# A minibinder against ribosomal silencing factor RsfS

The target is ribosomal silencing factor RsfS from Eubacteriales.

Target sequence: MDSKTMAMAAAKALYDRKGEHVDVIHVADMTIIADYMVLASGNSPIQVRALCDDLQEKMAEQGVDCIRLEGYASGRWIVCDYGDLLVHIFHKEEREFYNLERLWSDGGNVERYEG

Starting binder sequence: GYRYEIEAPDEGEILLYKQKENENGDEEFTAYLFVMEEGTYTLTLTVYEDDEDEPISEFDITVDDVEPGDAVKIVYDSNNPDAVDAKIEREN

All structures and binding outcomes described here come from computer prediction rather than measurement.

## The binder's third strand and the loop after it

Trial 1 mutates binder glutamate 5 to arginine and methionine 36 to proline. The variant is predicted to badly underperform the reference, meaning the best design so far, here the starting one. Glu5 has no steady target contact, while Met36 packs against target Tyr98. The variant finds no reliable binding pose. Proline may distort the loop leaving the binder's third strand, but either mutation could be responsible, and neither is kept.

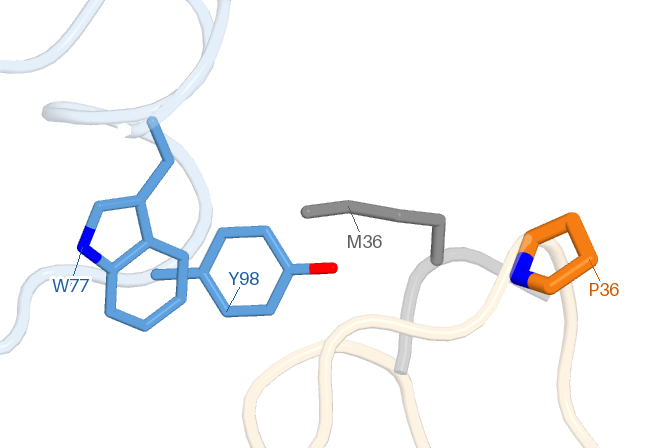
Methionine 36 to proline, laid onto the earlier pose near target Trp77 and Tyr98, with the old side chain gray, the new one orange and target residues blue. Only one of the repeated predictions is pictured each time, with dashes for its possible hydrogen bonds; the description keeps to bonds found in a majority of the models.

Trial 2 mutates methionine 36 to histidine and alanine 86 to valine. The complex is predicted to form more readily. His36 lies against target Phe97 instead of Tyr98, a plausible pairing of flat rings, and position 86 has no steady contact before or after. Binder Lys20 gains target Ile32, and binder Glu89 reaches target Arg102 and Leu103, although binder Leu16 loses target Trp104. The benefit may come from this wider adjustment. Both mutations enter the reference.

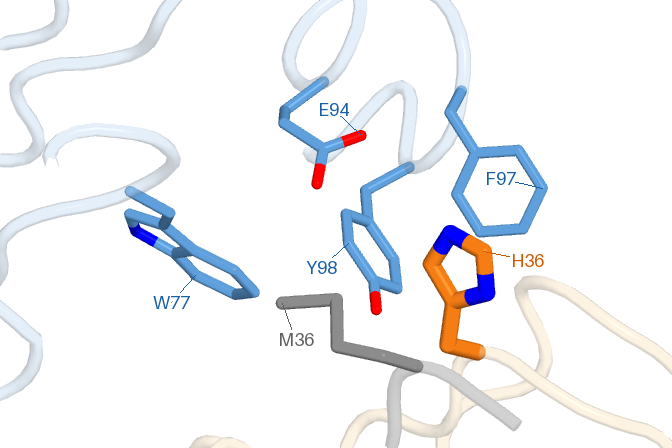
Methionine 36 to histidine, with target Trp77, Glu94, Phe97 and Tyr98.

Trial 3 mutates tyrosine 32 to tryptophan and alanine 71 to glycine. Predicted affinity is lower than the reference's. The larger ring keeps Tyr32's contacts with target Ile33 and Trp104 and adds Leu103. Glycine, lacking alanine's methyl group, gives up Leu103 and only grazes target Arg102. Reaching that leucine from another position may be a poor exchange, and the reference stands.

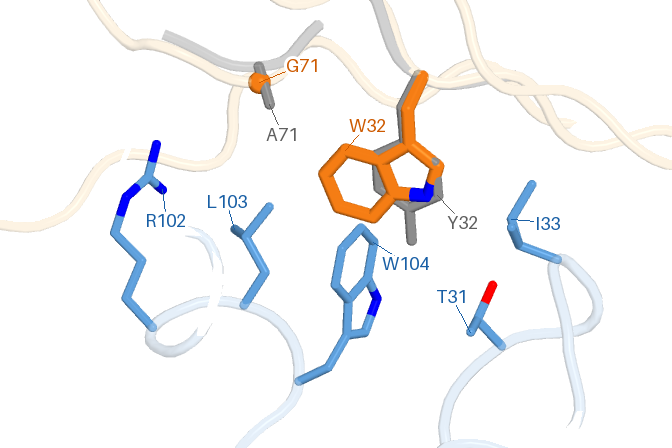
Tyrosine 32 to tryptophan and alanine 71 to glycine, with target Ile33, Arg102, Leu103 and Trp104.

Trial 4 mutates glutamine 19 to leucine and phenylalanine 34 to tyrosine. The predicted consequence is greatly weakened binding. Position 19 loses only a faint contact with target Ile32. Phe34, however, sits among target Trp77, Tyr98, Leu100 and Leu103, and tyrosine keeps only Trp77 of these while hydrogen bonding to Trp104. A hydroxyl group probably suits this hydrophobic pocket poorly, even with a polar partner available. The pair is dropped.

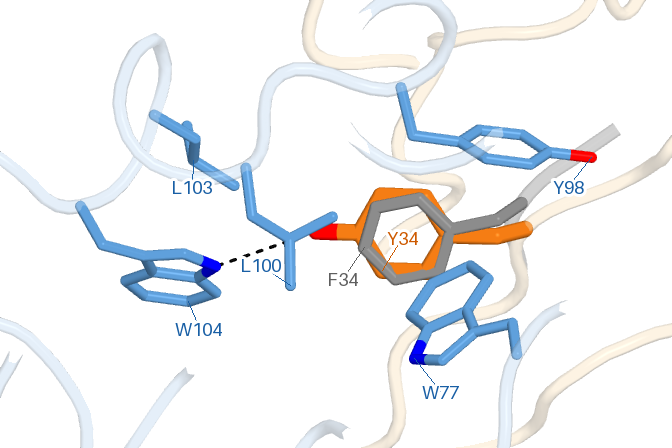
Phenylalanine 34 to tyrosine, with target Trp77, Tyr98, Leu100, Leu103 and Trp104.

## The target's sheet and the neighboring pocket

Trial 5 mutates leucine 16 to threonine and glutamine 19 to tyrosine. Affinity is expected to sink far below the reference's. Leu16, on the binder's second strand, rests on Val79 and His88 in the target's sheet. The shorter, more polar threonine loses both and makes a backbone hydrogen bond to target Arg68. Tyr19 settles against target Ile32, but binder Lys18 and Lys20 leave it. Lost hydrophobic cover is a likely cost, and neither mutation stays.

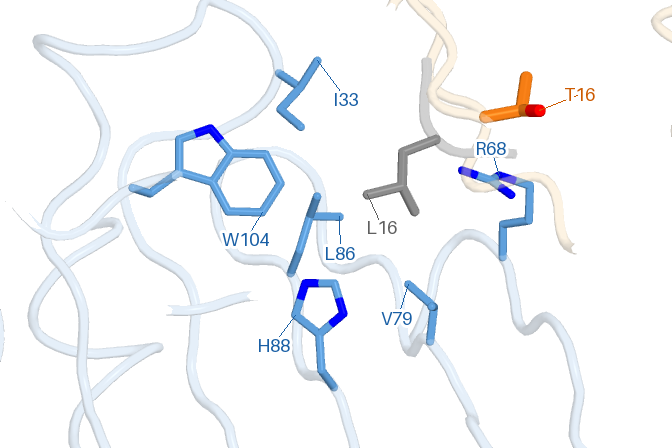
Leucine 16 to threonine, with target Arg68, Val79, Leu86 and His88.

Trial 6 mutates phenylalanine 34 to tyrosine and glycine 69 to leucine. The prediction places this variant far below the reference. No dependable pose emerges to replace Phe34's packing or Gly69's backbone hydrogen bond to target Arg102. Leucine may crowd a spot where glycine allows a close approach, but Tyr34 has already featured in one steep decline, so the causes cannot be separated. Both are discarded.

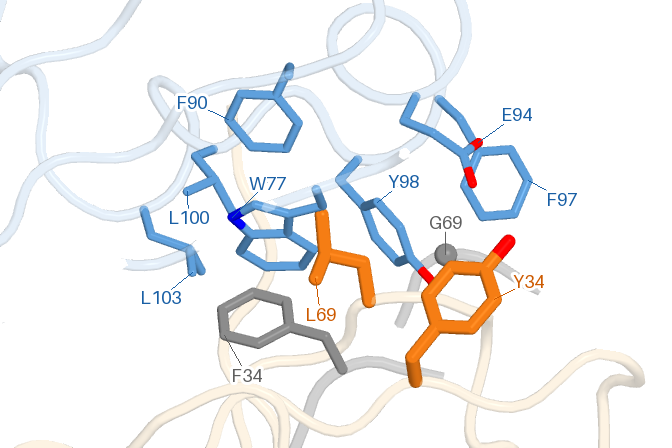
Phenylalanine 34 to tyrosine and glycine 69 to leucine, laid onto the earlier pose near target Trp77, Phe97, Tyr98, Leu100 and Leu103.

Trial 7 mutates isoleucine 14 and tyrosine 17 to tryptophan, phenylalanine 34 to leucine and aspartate 70 to glutamate. The set is predicted to underperform the reference by a wide margin. Position 14 spreads from target Trp77 onto Glu70, Gly71 and Val79. Position 17 trades packing on target Arg68 for a backbone hydrogen bond, and position 70 still just brushes Arg102. Leu34 retains only target Tyr98, suggesting that it underfills the pocket. New salt bridges from binder Lys18 and Lys20 to target Asp81 and Asp84 do not compensate, and nothing is kept.

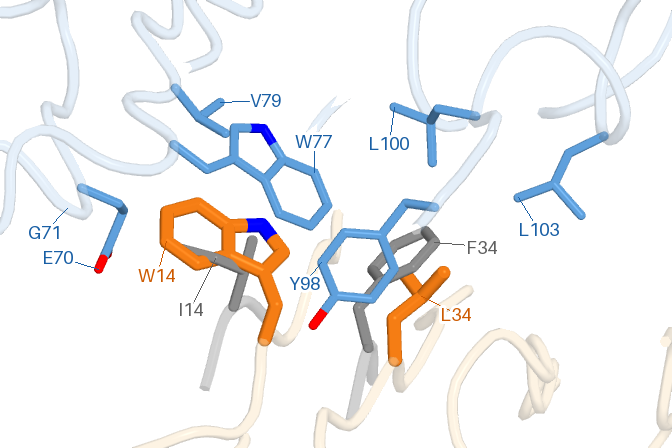
Phenylalanine 34 to leucine and isoleucine 14 to tryptophan, with target Glu70, Trp77, Val79, Tyr98, Leu100 and Leu103.

Trial 8 mutates leucine 16 to glutamine, glutamine 19 to leucine, tyrosine 32 to methionine and glutamate 89 to glycine. The complex is predicted to form far less readily. The variant has no convincing pose. It puts a polar amide where Leu16 covers target Val79, removes the ring lying on target Ile33 and Trp104, and strips Glu89's side chain from beside target Leu103. Any of these could matter, and the reference is unchanged.

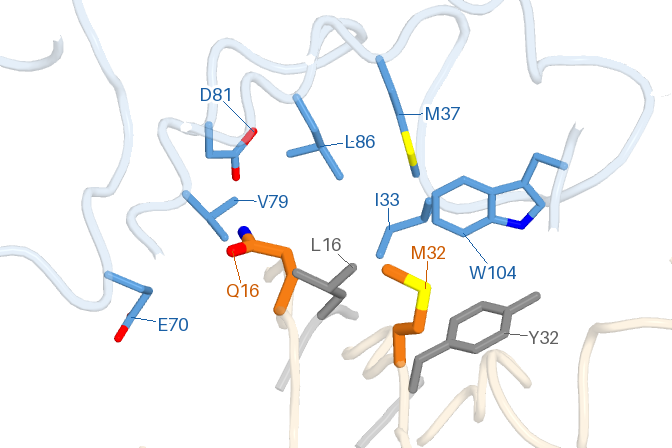
Leucine 16 to glutamine and tyrosine 32 to methionine, with target Ile33, Val79, Leu86 and Trp104.

Trial 9 mutates threonine 30 to isoleucine and arginine 90 to glutamate. Computed affinity is much lower. Thr30 touches both Ile32 and Ile33 in a target loop. Isoleucine keeps only Ile32, and binder Lys18 loses that residue, so the extra bulk may disturb a close fit. Glu90 gains a backbone hydrogen bond to target Arg102, which Arg90 merely skims. Neither mutation is retained.

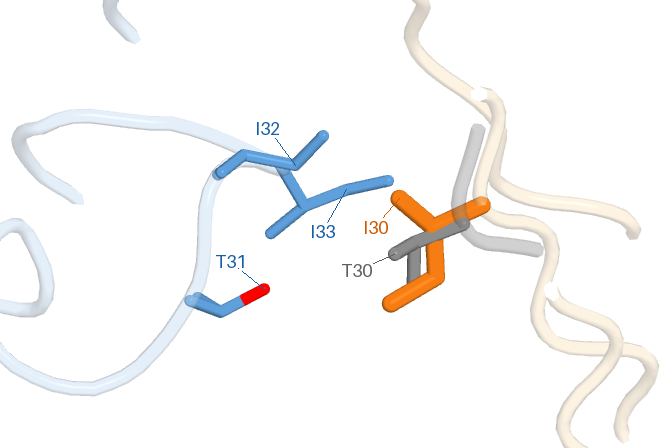
Threonine 30 to isoleucine, with target Thr31, Ile32 and Ile33.

Trial 10 mutates leucine 16 to glutamate, tyrosine 17 to leucine, glycine 69 to alanine and asparagine 92 to aspartate. Severely weakened binding is the predicted result. No credible pose is found. Burying a charge against target Val79 would probably be costly, in keeping with the other polar replacements of Leu16. The variant also removes the ring on target Arg68 and enlarges the glycine beside target Arg102, while Asn92 has no steady contact to lose. All four are set aside.

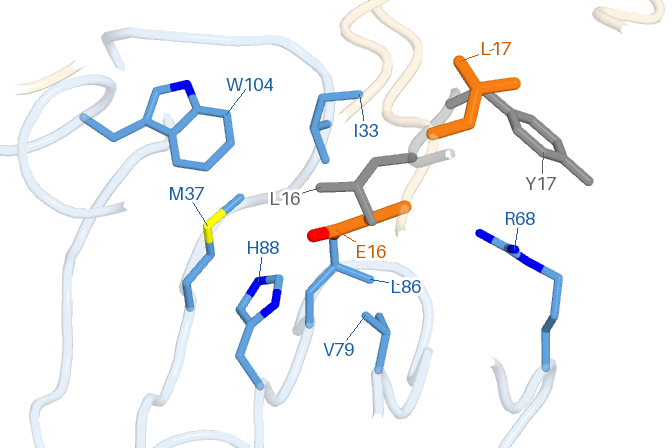
Leucine 16 to glutamate and tyrosine 17 to leucine, laid onto the earlier pose near target Arg68, Val79, Leu86 and His88.

## The binder's tail and the target's helical edge

Trial 11 mutates alanine 8 to glycine, asparagine 24 to aspartate, tyrosine 41 to lysine and glutamate 91 to valine. Affinity is expected to rise above the reference's. The first three positions have no steady target contact in either form. Glu91 hardly meets target Arg102, whereas Val91 makes a hydrophobic contact with Leu103. Binder Leu16 regains target Trp104, and binder Tyr17 and Tyr32 gain hydrogen bonds, though contacts with target Phe97 and the bond from binder Gly69 disappear. Valine is a plausible contributor, but it is not tested alone. All four join the reference.

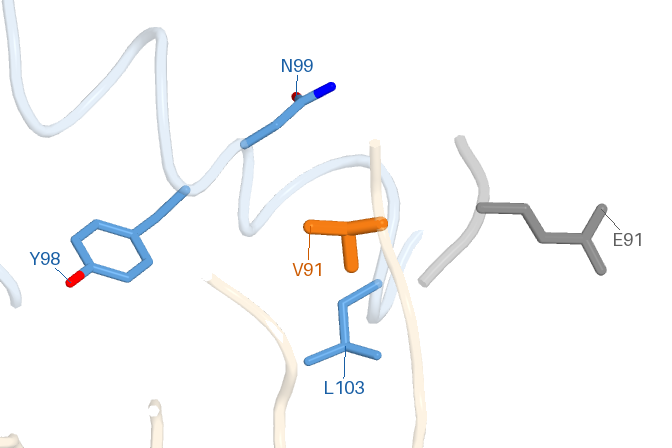
Glutamate 91 to valine, with target Tyr98, Asn99 and Leu103.

Trial 12 mutates arginine 90 to lysine and valine 91 to asparagine. The prediction puts the pair above the reference. Lys90 makes a backbone hydrogen bond to target Arg102, where Arg90 has no steady contact. Asn91 gives up valine's contact with target Leu103, but lies against Arg102 and hydrogen bonds to both that residue and the backbone of target Phe97. Binder Gly69 also recovers its bond to Arg102. An amide can both donate and accept hydrogen bonds, which probably suits this polar edge. Both mutations are carried forward.

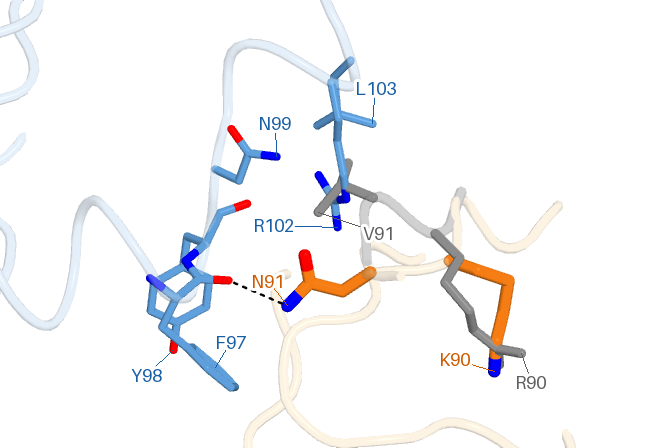
Valine 91 to asparagine and arginine 90 to lysine, with target Phe97, Asn99, Arg102 and Leu103.

## The target's isoleucine loop and Arg102

Trial 13 mutates lysine 18 to valine and tyrosine 32 to methionine. The variant is predicted to fall well short of the reference. Lys18 does two jobs: its carbon chain packs on target Ile32 and Ile33, and it hydrogen bonds to the backbone of target Gly83. Valine can do only the first. Met32 keeps target Ile33 and Trp104, but binder Leu16 loses Trp104 and binder Glu89 loses target Leu103. The missing bond and the missing ring may both count, and the reference stands.

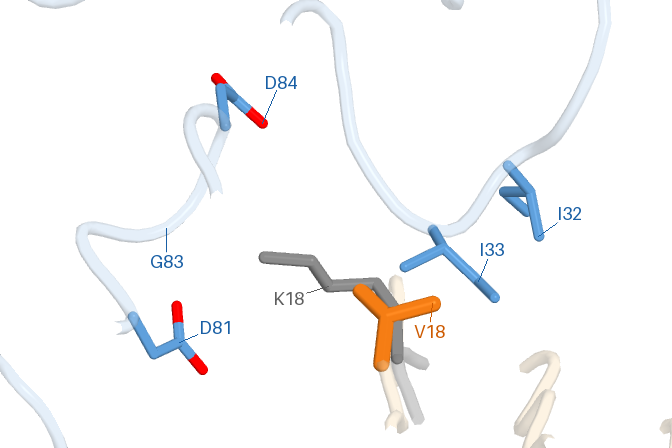
Lysine 18 to valine, with target Ile32, Ile33 and Gly83.

Trial 14 mutates glutamate 28 to aspartate and lysine 90 to serine. The modelled complex forms much less readily. The shorter Asp28 barely reaches target Ile32, on which Glu28 packs, while Ser90 keeps the backbone bond to target Arg102. Binder Leu16 loses target His88 and Trp104, and binder Asn91 loses its hydrogen bond to Arg102. These indirect losses may outweigh new salt bridges from binder Lys20 to target Asp35 and Asp84. The pair is dropped.

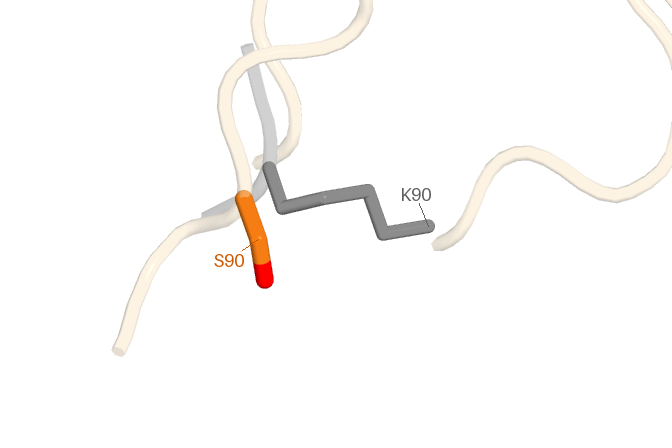
Lysine 90 to serine, with no target residue near enough to be drawn.

Trial 15 mutates aspartate 70 to asparagine and alanine 71 to leucine. Predicted affinity is far lower. Both original residues only graze target Arg102. Asn70 has no steady contact, and Leu71 scarcely touches target Leu103. Binder Gly69 loses its bond to Arg102, and binder Glu89 loses Leu103. Removing a negative charge near the arginine, or adding bulk beside it, may unsettle this edge. Neither mutation stays.

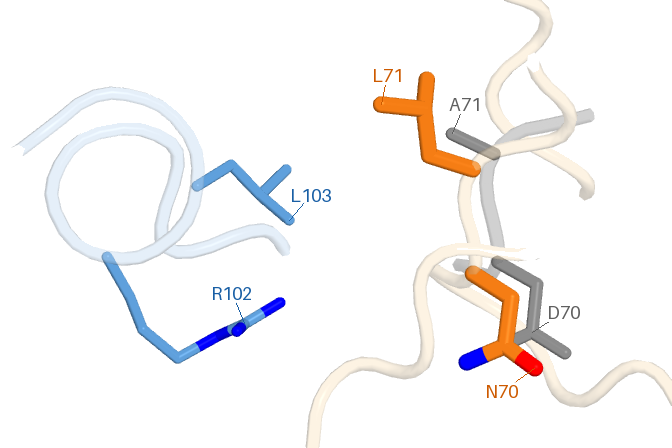
Alanine 71 to leucine and aspartate 70 to asparagine, with target Arg102 and Leu103.

Trial 16 mutates tyrosine 17 to phenylalanine, tyrosine 32 to isoleucine, lysine 90 to arginine and asparagine 91 to valine. The expected effect is sharply weakened binding. Phe17 still rests on target Arg68, and Ile32 of the binder still meets target Ile33 and Trp104. The other two mutations reverse trial 12: Val91 returns to target Leu103, and the hydrogen bonds from positions 69, 90 and 91 vanish. This supports the value of that network, although the tyrosine replacements may add to the loss. The set is discarded.

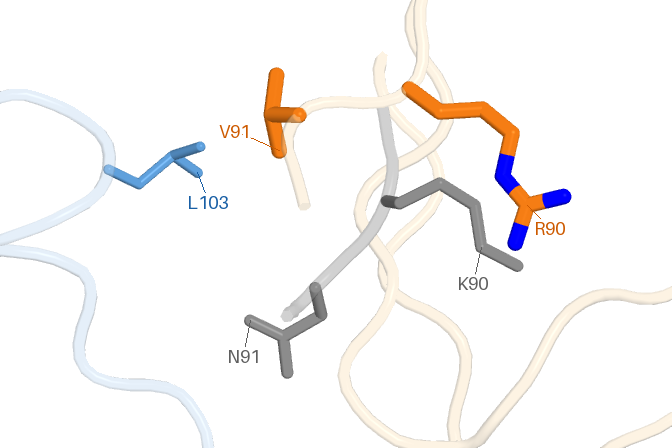
Asparagine 91 to valine and lysine 90 to arginine, with the old binder laid onto the new pose near target Leu103.

## The binder's second strand and its neighbors

Trial 17 mutates isoleucine 14 to leucine and glutamate 28 to lysine. Affinity is predicted to slip below the reference's. Leu14 adds target Glu70 and Val79 to the existing Trp77 contact, and Lys28 packs on target Ile32 as glutamate does. Binder Tyr32 gains hydrogen bonds to target Thr31 and Trp104, but binder Leu16 loses target His88 and Trp104. The gains may come at the expense of that central leucine's fit, and the reference stands.

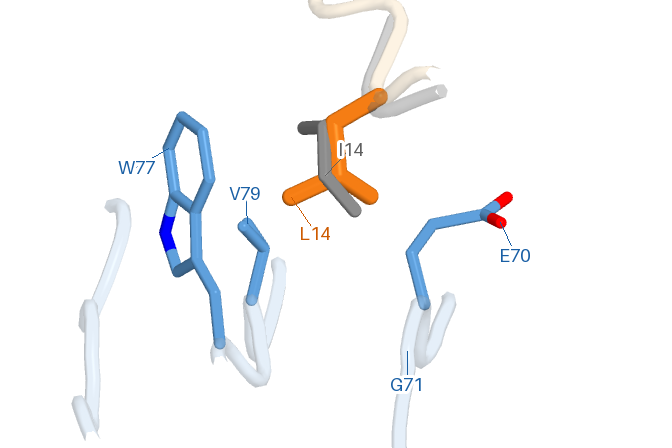
Isoleucine 14 to leucine, with target Glu70, Gly71, Trp77 and Val79.

Trial 18 mutates isoleucine 14 to leucine, leucine 16 to phenylalanine, lysine 18 to alanine and glutamate 89 to glutamine. The prediction ranks it far beneath the reference. Leu14 spreads as before, and Gln89 keeps target Leu103. Phe16 holds most of leucine's partners but swaps target Val79 for Trp77. Ala18 retains only target Ile33, losing Ile32 and the bond to Gly83. As in trial 13, shortening Lys18 is a plausible cost, though the larger ring at 16 could also contribute. None is kept.

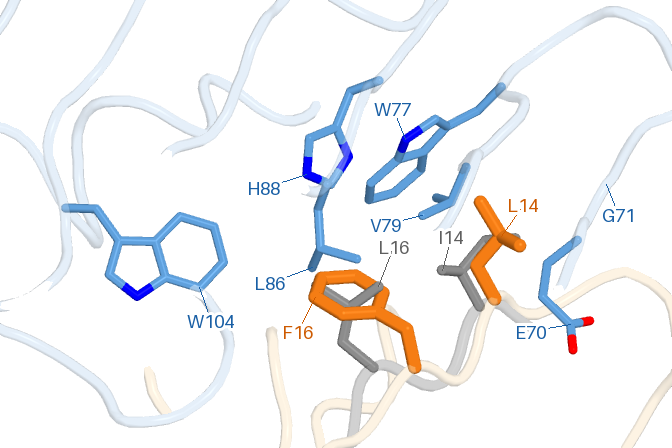
Leucine 16 to phenylalanine and isoleucine 14 to leucine, with target Trp77, Val79, Leu86, His88 and Trp104.

Trial 19 mutates leucine 15 to phenylalanine, glutamate 28 to valine, tyrosine 32 to tryptophan and aspartate 70 to glutamine. The set is predicted to underperform the reference heavily. Position 15 turns a faint contact with target Arg68 into a backbone hydrogen bond, Val28 stays on target Ile32, and Trp32 again adds target Leu103. Gln70 loses its slight contact with target Arg102, and binder Gly69 and Lys90 lose their bonds to it. Binder Asn91 gains bonds to target Tyr98 and Asn99, apparently too little to compensate. The reference is unchanged.

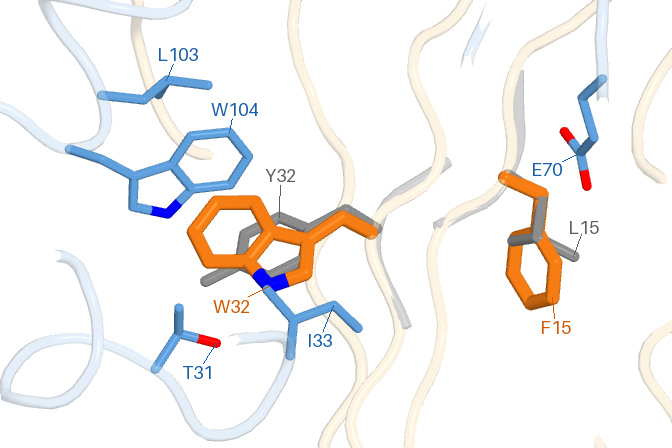
Tyrosine 32 to tryptophan and leucine 15 to phenylalanine, with target Ile33, Glu70, Leu103 and Trp104.

## What RsfS asks of a binder

The best design is the one from trial 12, which has a confidently modelled interface and is predicted to bind far better than the start. It carries Gly8, Asp24, His36, Lys41, Val86, Lys90 and Asn91.

Its sequence is: GYRYEIEGPDEGEILLYKQKENEDGDEEFTAYLFVHEEGTKTLTLTVYEDDEDEPISEFDITVDDVEPGDAVKIVYDSNNPDAVDVKIEKNN

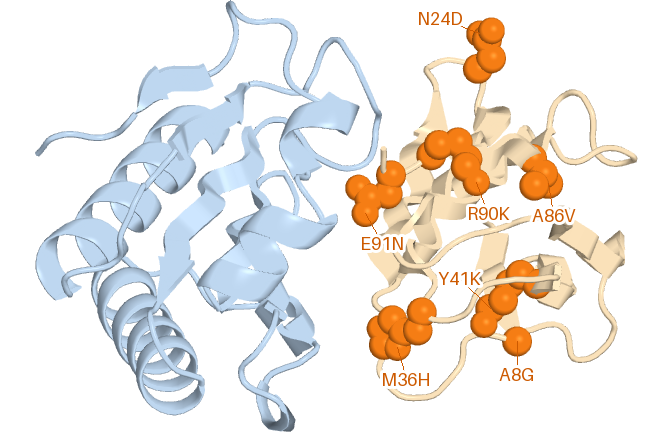
The whole final complex, with the target pale blue, the binder pale orange and side chains that differ from the start as orange spheres.

Every trial combines mutations, so preferences at single positions are inferences. At the center, the predictions favor hydrophobic side chains of well-matched size. Binder Leu16 covers target Ile33, Val79, Leu86, His88 and Trp104, while binder Phe34 fills the pocket of target Trp77, Tyr98, Leu100 and Leu103. Binder Tyr32 lies on target Ile33 and Trp104, flanked by binder Ile14 on target Trp77 and binder Tyr17 on target Arg68.

At the edges, they favor side chains that combine packing with polar character. Binder Lys18, Lys20, Glu28 and Thr30 surround target Ile32, with Lys18 long enough to bond to the target's Gly83 backbone. Target Arg102 is engaged by the backbone at binder positions 69 and 90 and by a small amide, Asn91, while binder Glu89 rests on target Leu103.

The predictions argue against polar residues at binder position 16, a hydroxyl or a smaller side chain at 34, shortening Lys18, replacing Tyr32, and adding bulk at 30, 69 or 71. They also give no reason to pursue extra contacts for their own sake, since variants that gain salt bridges or wider packing while disturbing this core or the Arg102 network are predicted to bind more weakly.